Substitutions in a minibinder against a plasmid stabilization protein

The target was a plasmid stabilization protein from Candidatus Kaiserbacteria, possibly a single domain of it.

Target sequence: MHKIDKFLAKLDPERRAKVLAVLLQIRAGDFQGLNLKKLKTAGPLYRVRVGKCRIIFEMDTSGIRLTDIDFRNDNTYKGY

Starting binder: MEEGLSESEREADRRLERLYDEFERAFVSNVLAYVLEGSEEGLRKMVEYYLRMKEAAKESKSPEYKKKFEAYERSPGKSFERLYREAQ

All structures and changes in binding described here came from computation, not from measurement.

1. According to the prediction, the V28L variant bound the target worse than the template (the best design so far, here the starting binder). In the binder's first helix, V28 had rested against target L8 and L20. Leucine kept L20 but traded L8 for R16, and binder V31 lost its hold on L20, suggesting that the longer side chain fitted less neatly.

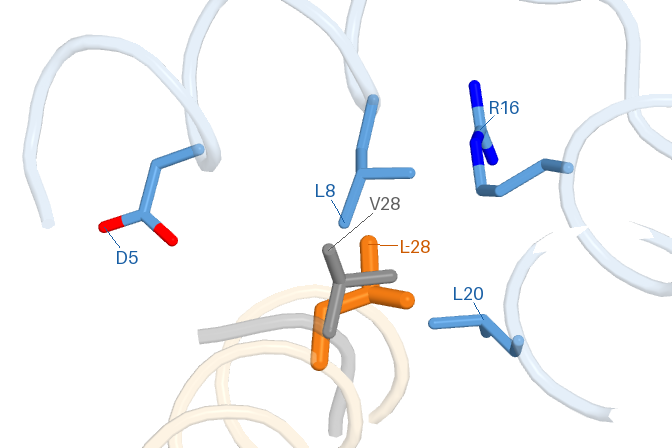
V28L beside target D5, L8, R16 and L20, with the old side chain in gray, the new one in orange and target residues in blue. Only one of the repeated predictions is pictured each time, with dashes for its possible hydrogen bonds; the discussion ignores those that don't recur across predictions.

2. Y72R, placed in the template's third helix, shifted predicted binding sharply for the worse. Tyrosine had hydrogen-bonded to target R16 and lain against A17. Arginine kept only A17, and its positive charge probably made it a poor partner for R16. Binder V35, K68 and R74 also lost contacts with target L24, P13 and E14, respectively.

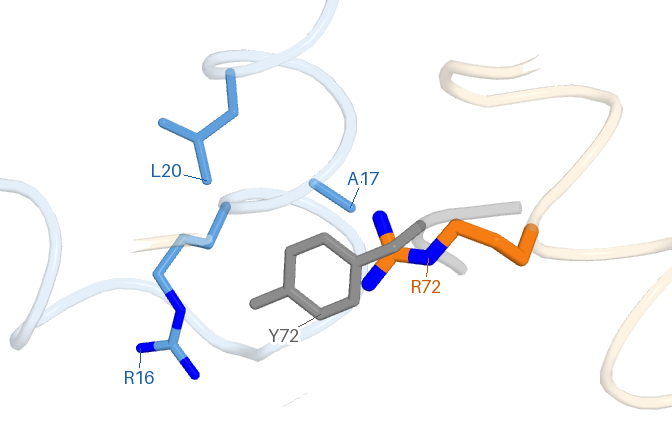
Y72R with target R16, A17 and L20.

3. With L32W, modelled affinity fell steeply. This first-helix leucine had nestled against target I4, D5 and L8, whereas the tryptophan variant could not be placed reliably on the target. The large, rigid ring may have needed more room than the site offered.

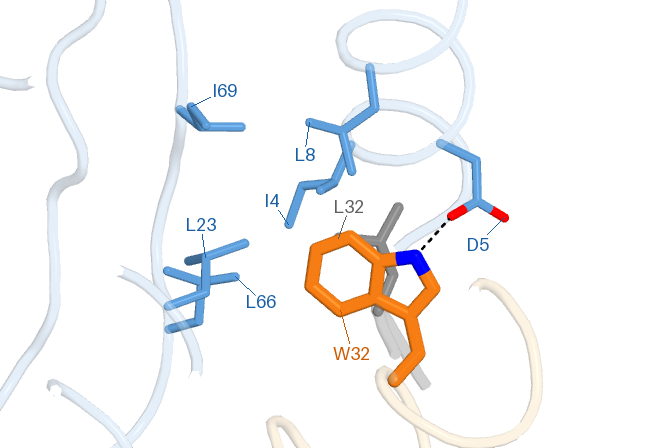
L32W with target I4, D5, L8, L23, L66 and I69.

4. The Y34K variant was predicted to bind far worse than the template. Y34, in the first helix, had lain against target L24 and R27, and with lysine no dependable bound arrangement emerged. A flexible, charged chain was probably a poor replacement for a ring that could cover both a leucine and the flank of an arginine.

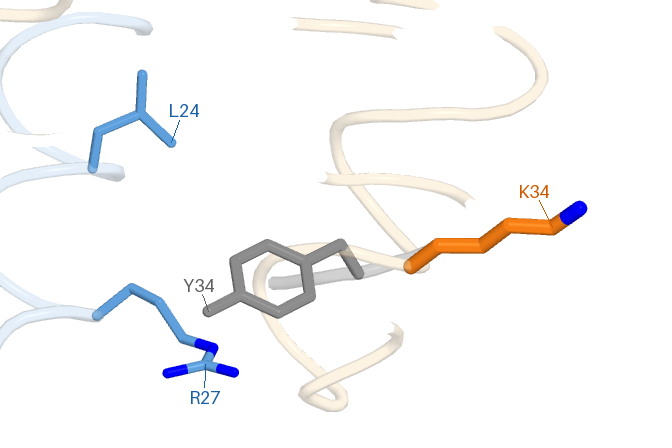
Y34K with target L24 and R27.

5. Introducing Y34R moved computed binding strongly in the unfavorable direction. How this variant sat on the target was also uncertain. Arginine has a flat end group, but that apparently could not stand in for tyrosine against target L24 and R27, and it could have repelled R27.

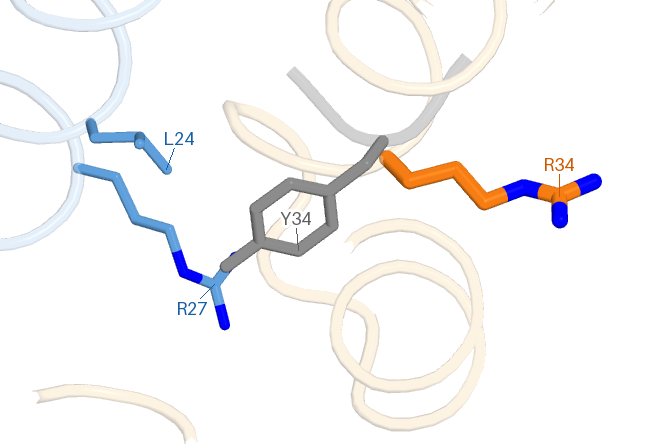
Y34R with target L24 and R27.

6. For Y72N, expected affinity dropped greatly, and the complex could not be modelled with confidence. Asparagine can form hydrogen bonds, but it was probably too short to reach target R16 and cover A17 as tyrosine had.

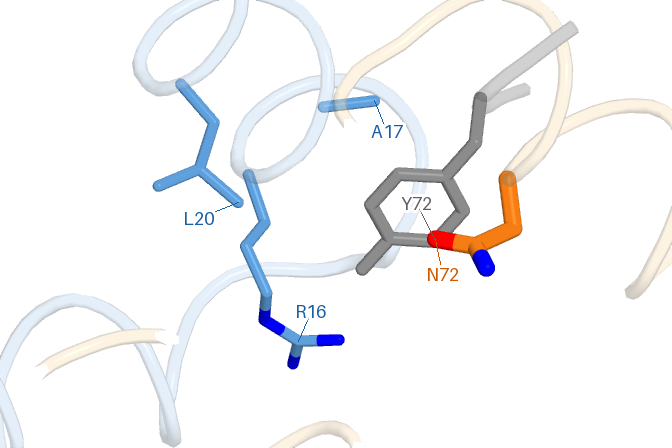
Y72N with target R16, A17 and L20, the variant laid onto the earlier design's pose.

7. The prediction put Y34E far below the template in binding, with no trustworthy placement. Glutamate could in principle have paired with target R27, yet it failed as the positive residues had. Loss of the ring against target L24 and R27 therefore seemed a better explanation than the sign of the charge.

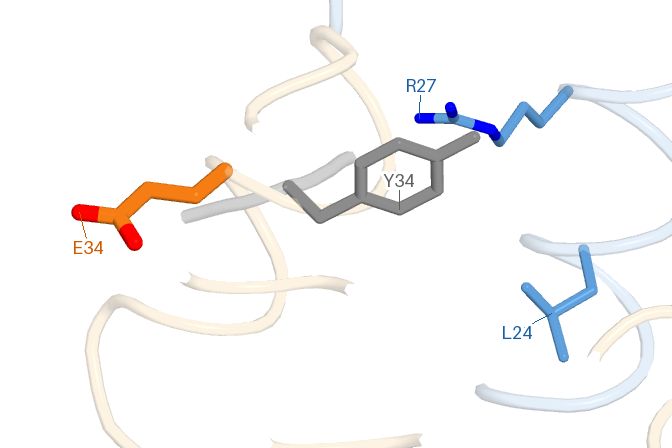
Y34E with target L24 and R27.

8. F27N, in the template's first helix, weakened modelled binding by a wide margin. Phenylalanine had pressed against target L20, which the small, polar asparagine only grazed. Binder E24 and V28 gained contacts with target P13 and R16, but binder M46, K68 and A71 lost theirs with target L24, P13 and E14. The ring may have helped seat the surrounding interface.

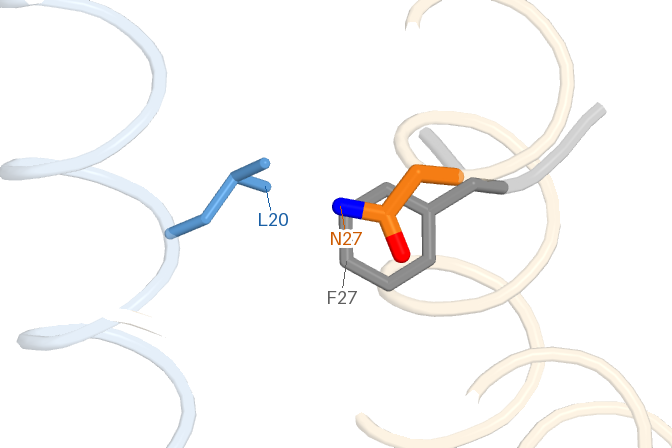
F27N with target L20.

9. Y72F brought a large fall in predicted affinity. Although it lacked only tyrosine's hydroxyl, phenylalanine held neither target R16 nor A17, and binder K68, A71 and R74 came away from target P13 and E14. Together with the arginine and asparagine variants, this suggested that a hydrogen bond made from the tip of a long ring anchored the third helix.

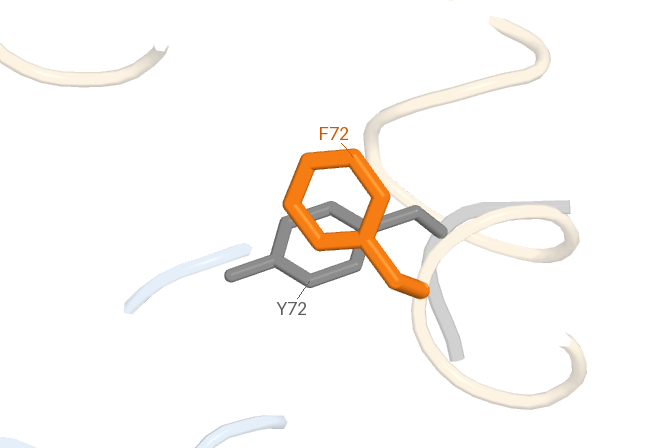
Y72F, with the old binder laid onto the new pose and no target residue near enough to be drawn.

10. The V28Y variant was computed to bind much worse than the template. Tyrosine kept valine's contacts with target L8 and L20 and added R16, but the binder shifted. Binder L36, P76 and L83 gained contacts with target I4, L24 and A28, while binder E24 lost its salt bridge to R16 and binder L32 left I4 and L8. As with leucine, extra bulk here seemed to disturb the neighbors.

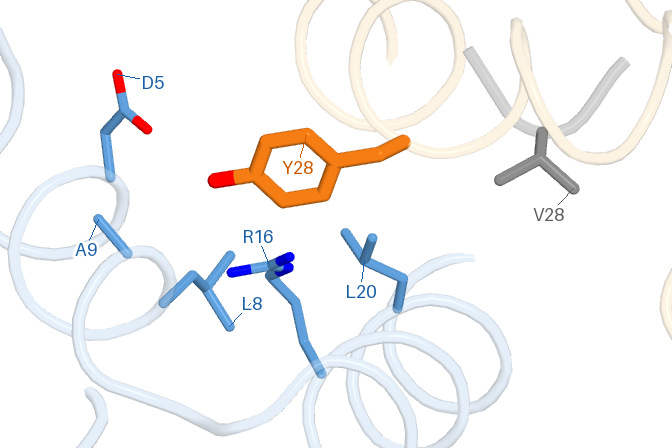
V28Y with target D5, L8, A9, R16 and L20, the old binder laid onto the new pose.

11. Placing Y34L in the template was strongly unfavorable for predicted binding and left the docking unresolved. Leucine was uncharged and hydrophobic, yet it did not replace tyrosine against target L24 and R27. The position appeared to need tyrosine's shape or reach, although these variants did not separate the ring's role from the hydroxyl's.

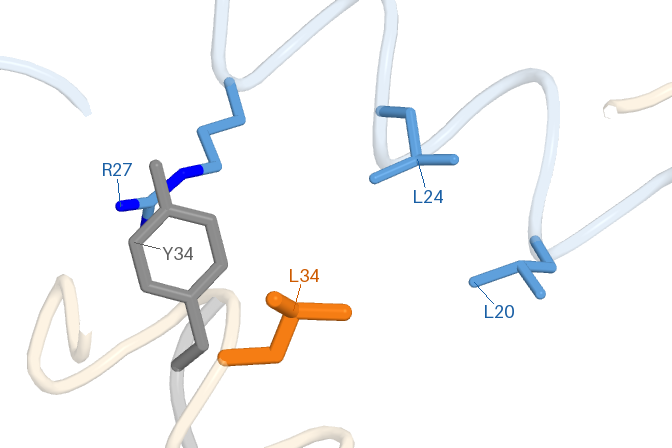
Y34L with target L20, L24 and R27.

12. With F27M, computed affinity declined sharply. Methionine still lay against target L20, and binder V35 gained a contact with target R27, but binder K68, A71 and R74 lost target P13 and E14. Both replacements of F27 thus loosened the third helix, hinting that the rigid ring supported that helix's position.

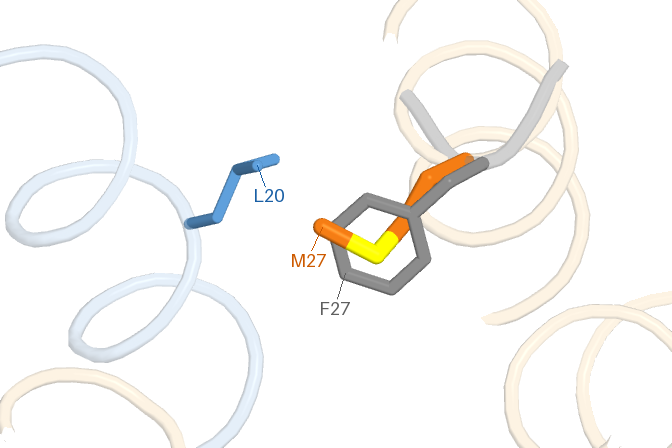
F27M with target L20.

13. According to the prediction, the M46E variant bound far worse than the template. Methionine had reached from the second helix to target L24, while the glutamate variant found no convincing position on the target. Burying a charge against that leucine would probably have been costly.

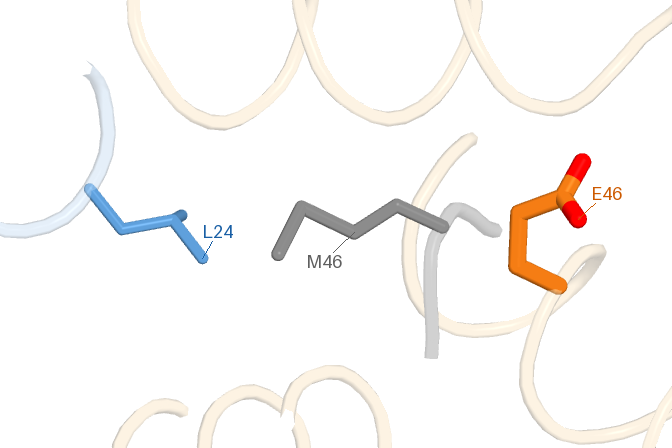
M46E with target L24.

14. F80M, placed in the template's fourth helix, shifted predicted binding favorably. Phenylalanine had rested on target L24, but methionine only brushed it, and binder L83 lost its contact with the same residue. The contacts did not explain the gain, though a flexible side chain may have eased crowding. This variant became the template.

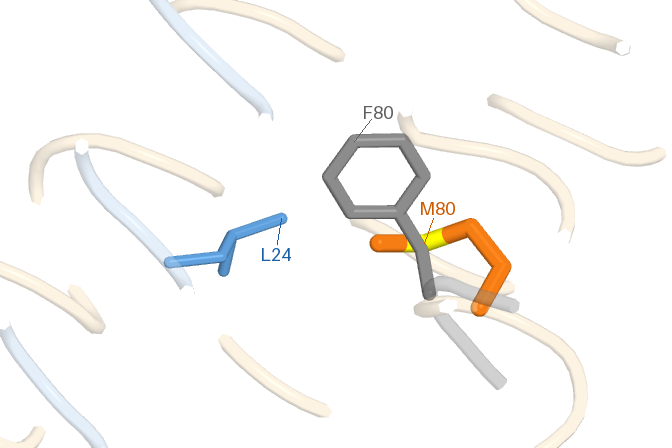
F80M with target L24.

15. With S79N added, modelled affinity stayed about the same. The fourth-helix serine had made no lasting contact with the target, and asparagine only skimmed target A21, apparently too lightly to matter. The substitution was not kept.

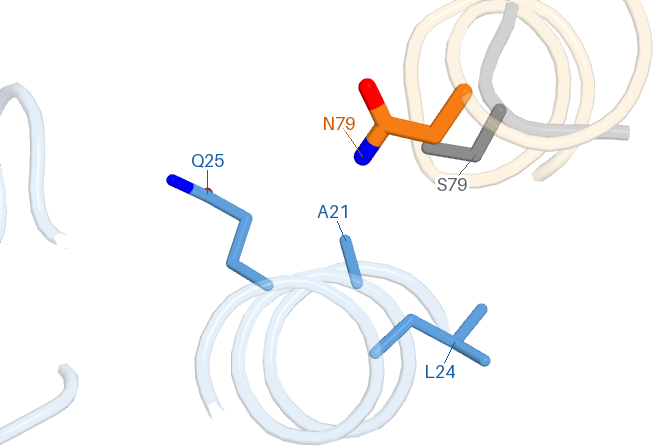
S79N with target A21, L24 and Q25.

16. The S75N variant was predicted to bind better than the template. Serine, in the loop after the third helix, had lightly touched target A17, K18 and A21. The larger asparagine settled against A21, which plausibly accounted for the gain, even though binder R74 lost its salt bridge to target E14. S75N joined F80M in the template.

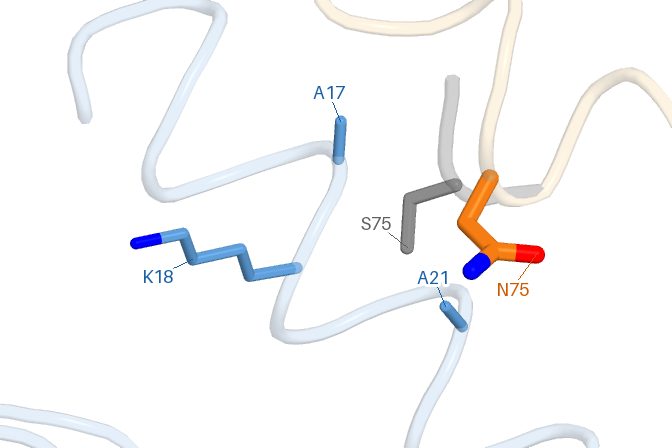
S75N with target A17, K18 and A21.

17. Introducing K68A shifted computed binding unfavorably. Like lysine, alanine at this third-helix position touched target P13. Binder R74 regained its salt bridge to target E14, but binder P76 lost a contact with target A17. The shorter side chain may have changed how the helix and following loop sat, and the substitution was dropped.

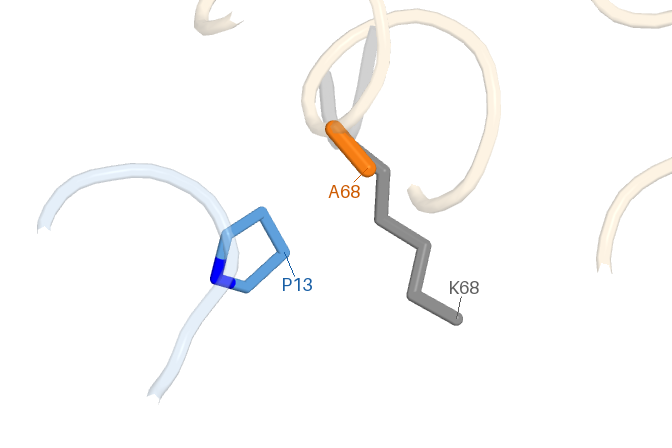
K68A with target P13.

The best design carried S75N and F80M. It was predicted to bind better than the starting binder, and its interface was modelled with confidence.

Final binder: MEEGLSESEREADRRLERLYDEFERAFVSNVLAYVLEGSEEGLRKMVEYYLRMKEAAKESKSPEYKKKFEAYERNPGKSMERLYREAQ

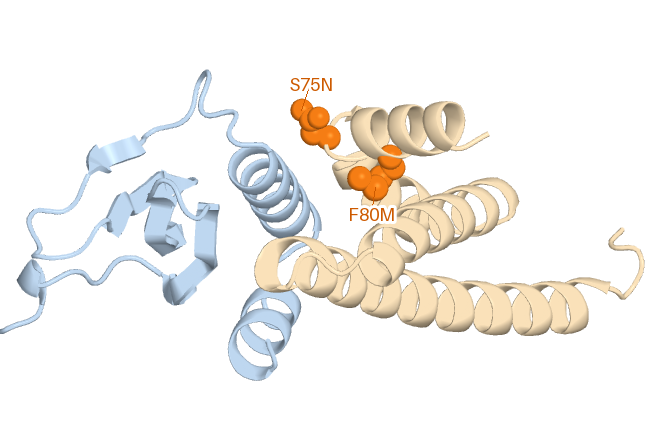
The final complex, with the target in pale blue, the binder in pale orange and the side chains that differ from the start as orange spheres.

The predictions favored a binder that covered the target's largely hydrophobic helical surface with closely fitted side chains, mostly from its first helix. They preferred phenylalanine at binder position 27 against target L20, a compact valine at 28 against L8 and L20, leucine at 32 against I4, D5 and L8, and tyrosine at 34 against L24 and R27. Methionine at 46 suited target L24. Binder V31, V35 and L36 extended the hydrophobic face and binder E24 paired with target R16, but these were never varied.

Beyond that face, the predictions favored tyrosine at binder position 72, with its hydroxyl available to target R16, and lysine over alanine at 68. The gains came from asparagine at 75, against target A21, and methionine at 80, near target L24. They disfavored extra bulk at 28 or 32, charge at 34 or 46, and every replacement tried for F27, Y34 and Y72. An added contact was not enough by itself: the salt bridge from binder R74 to target E14 was lost as predicted binding improved and returned as it worsened.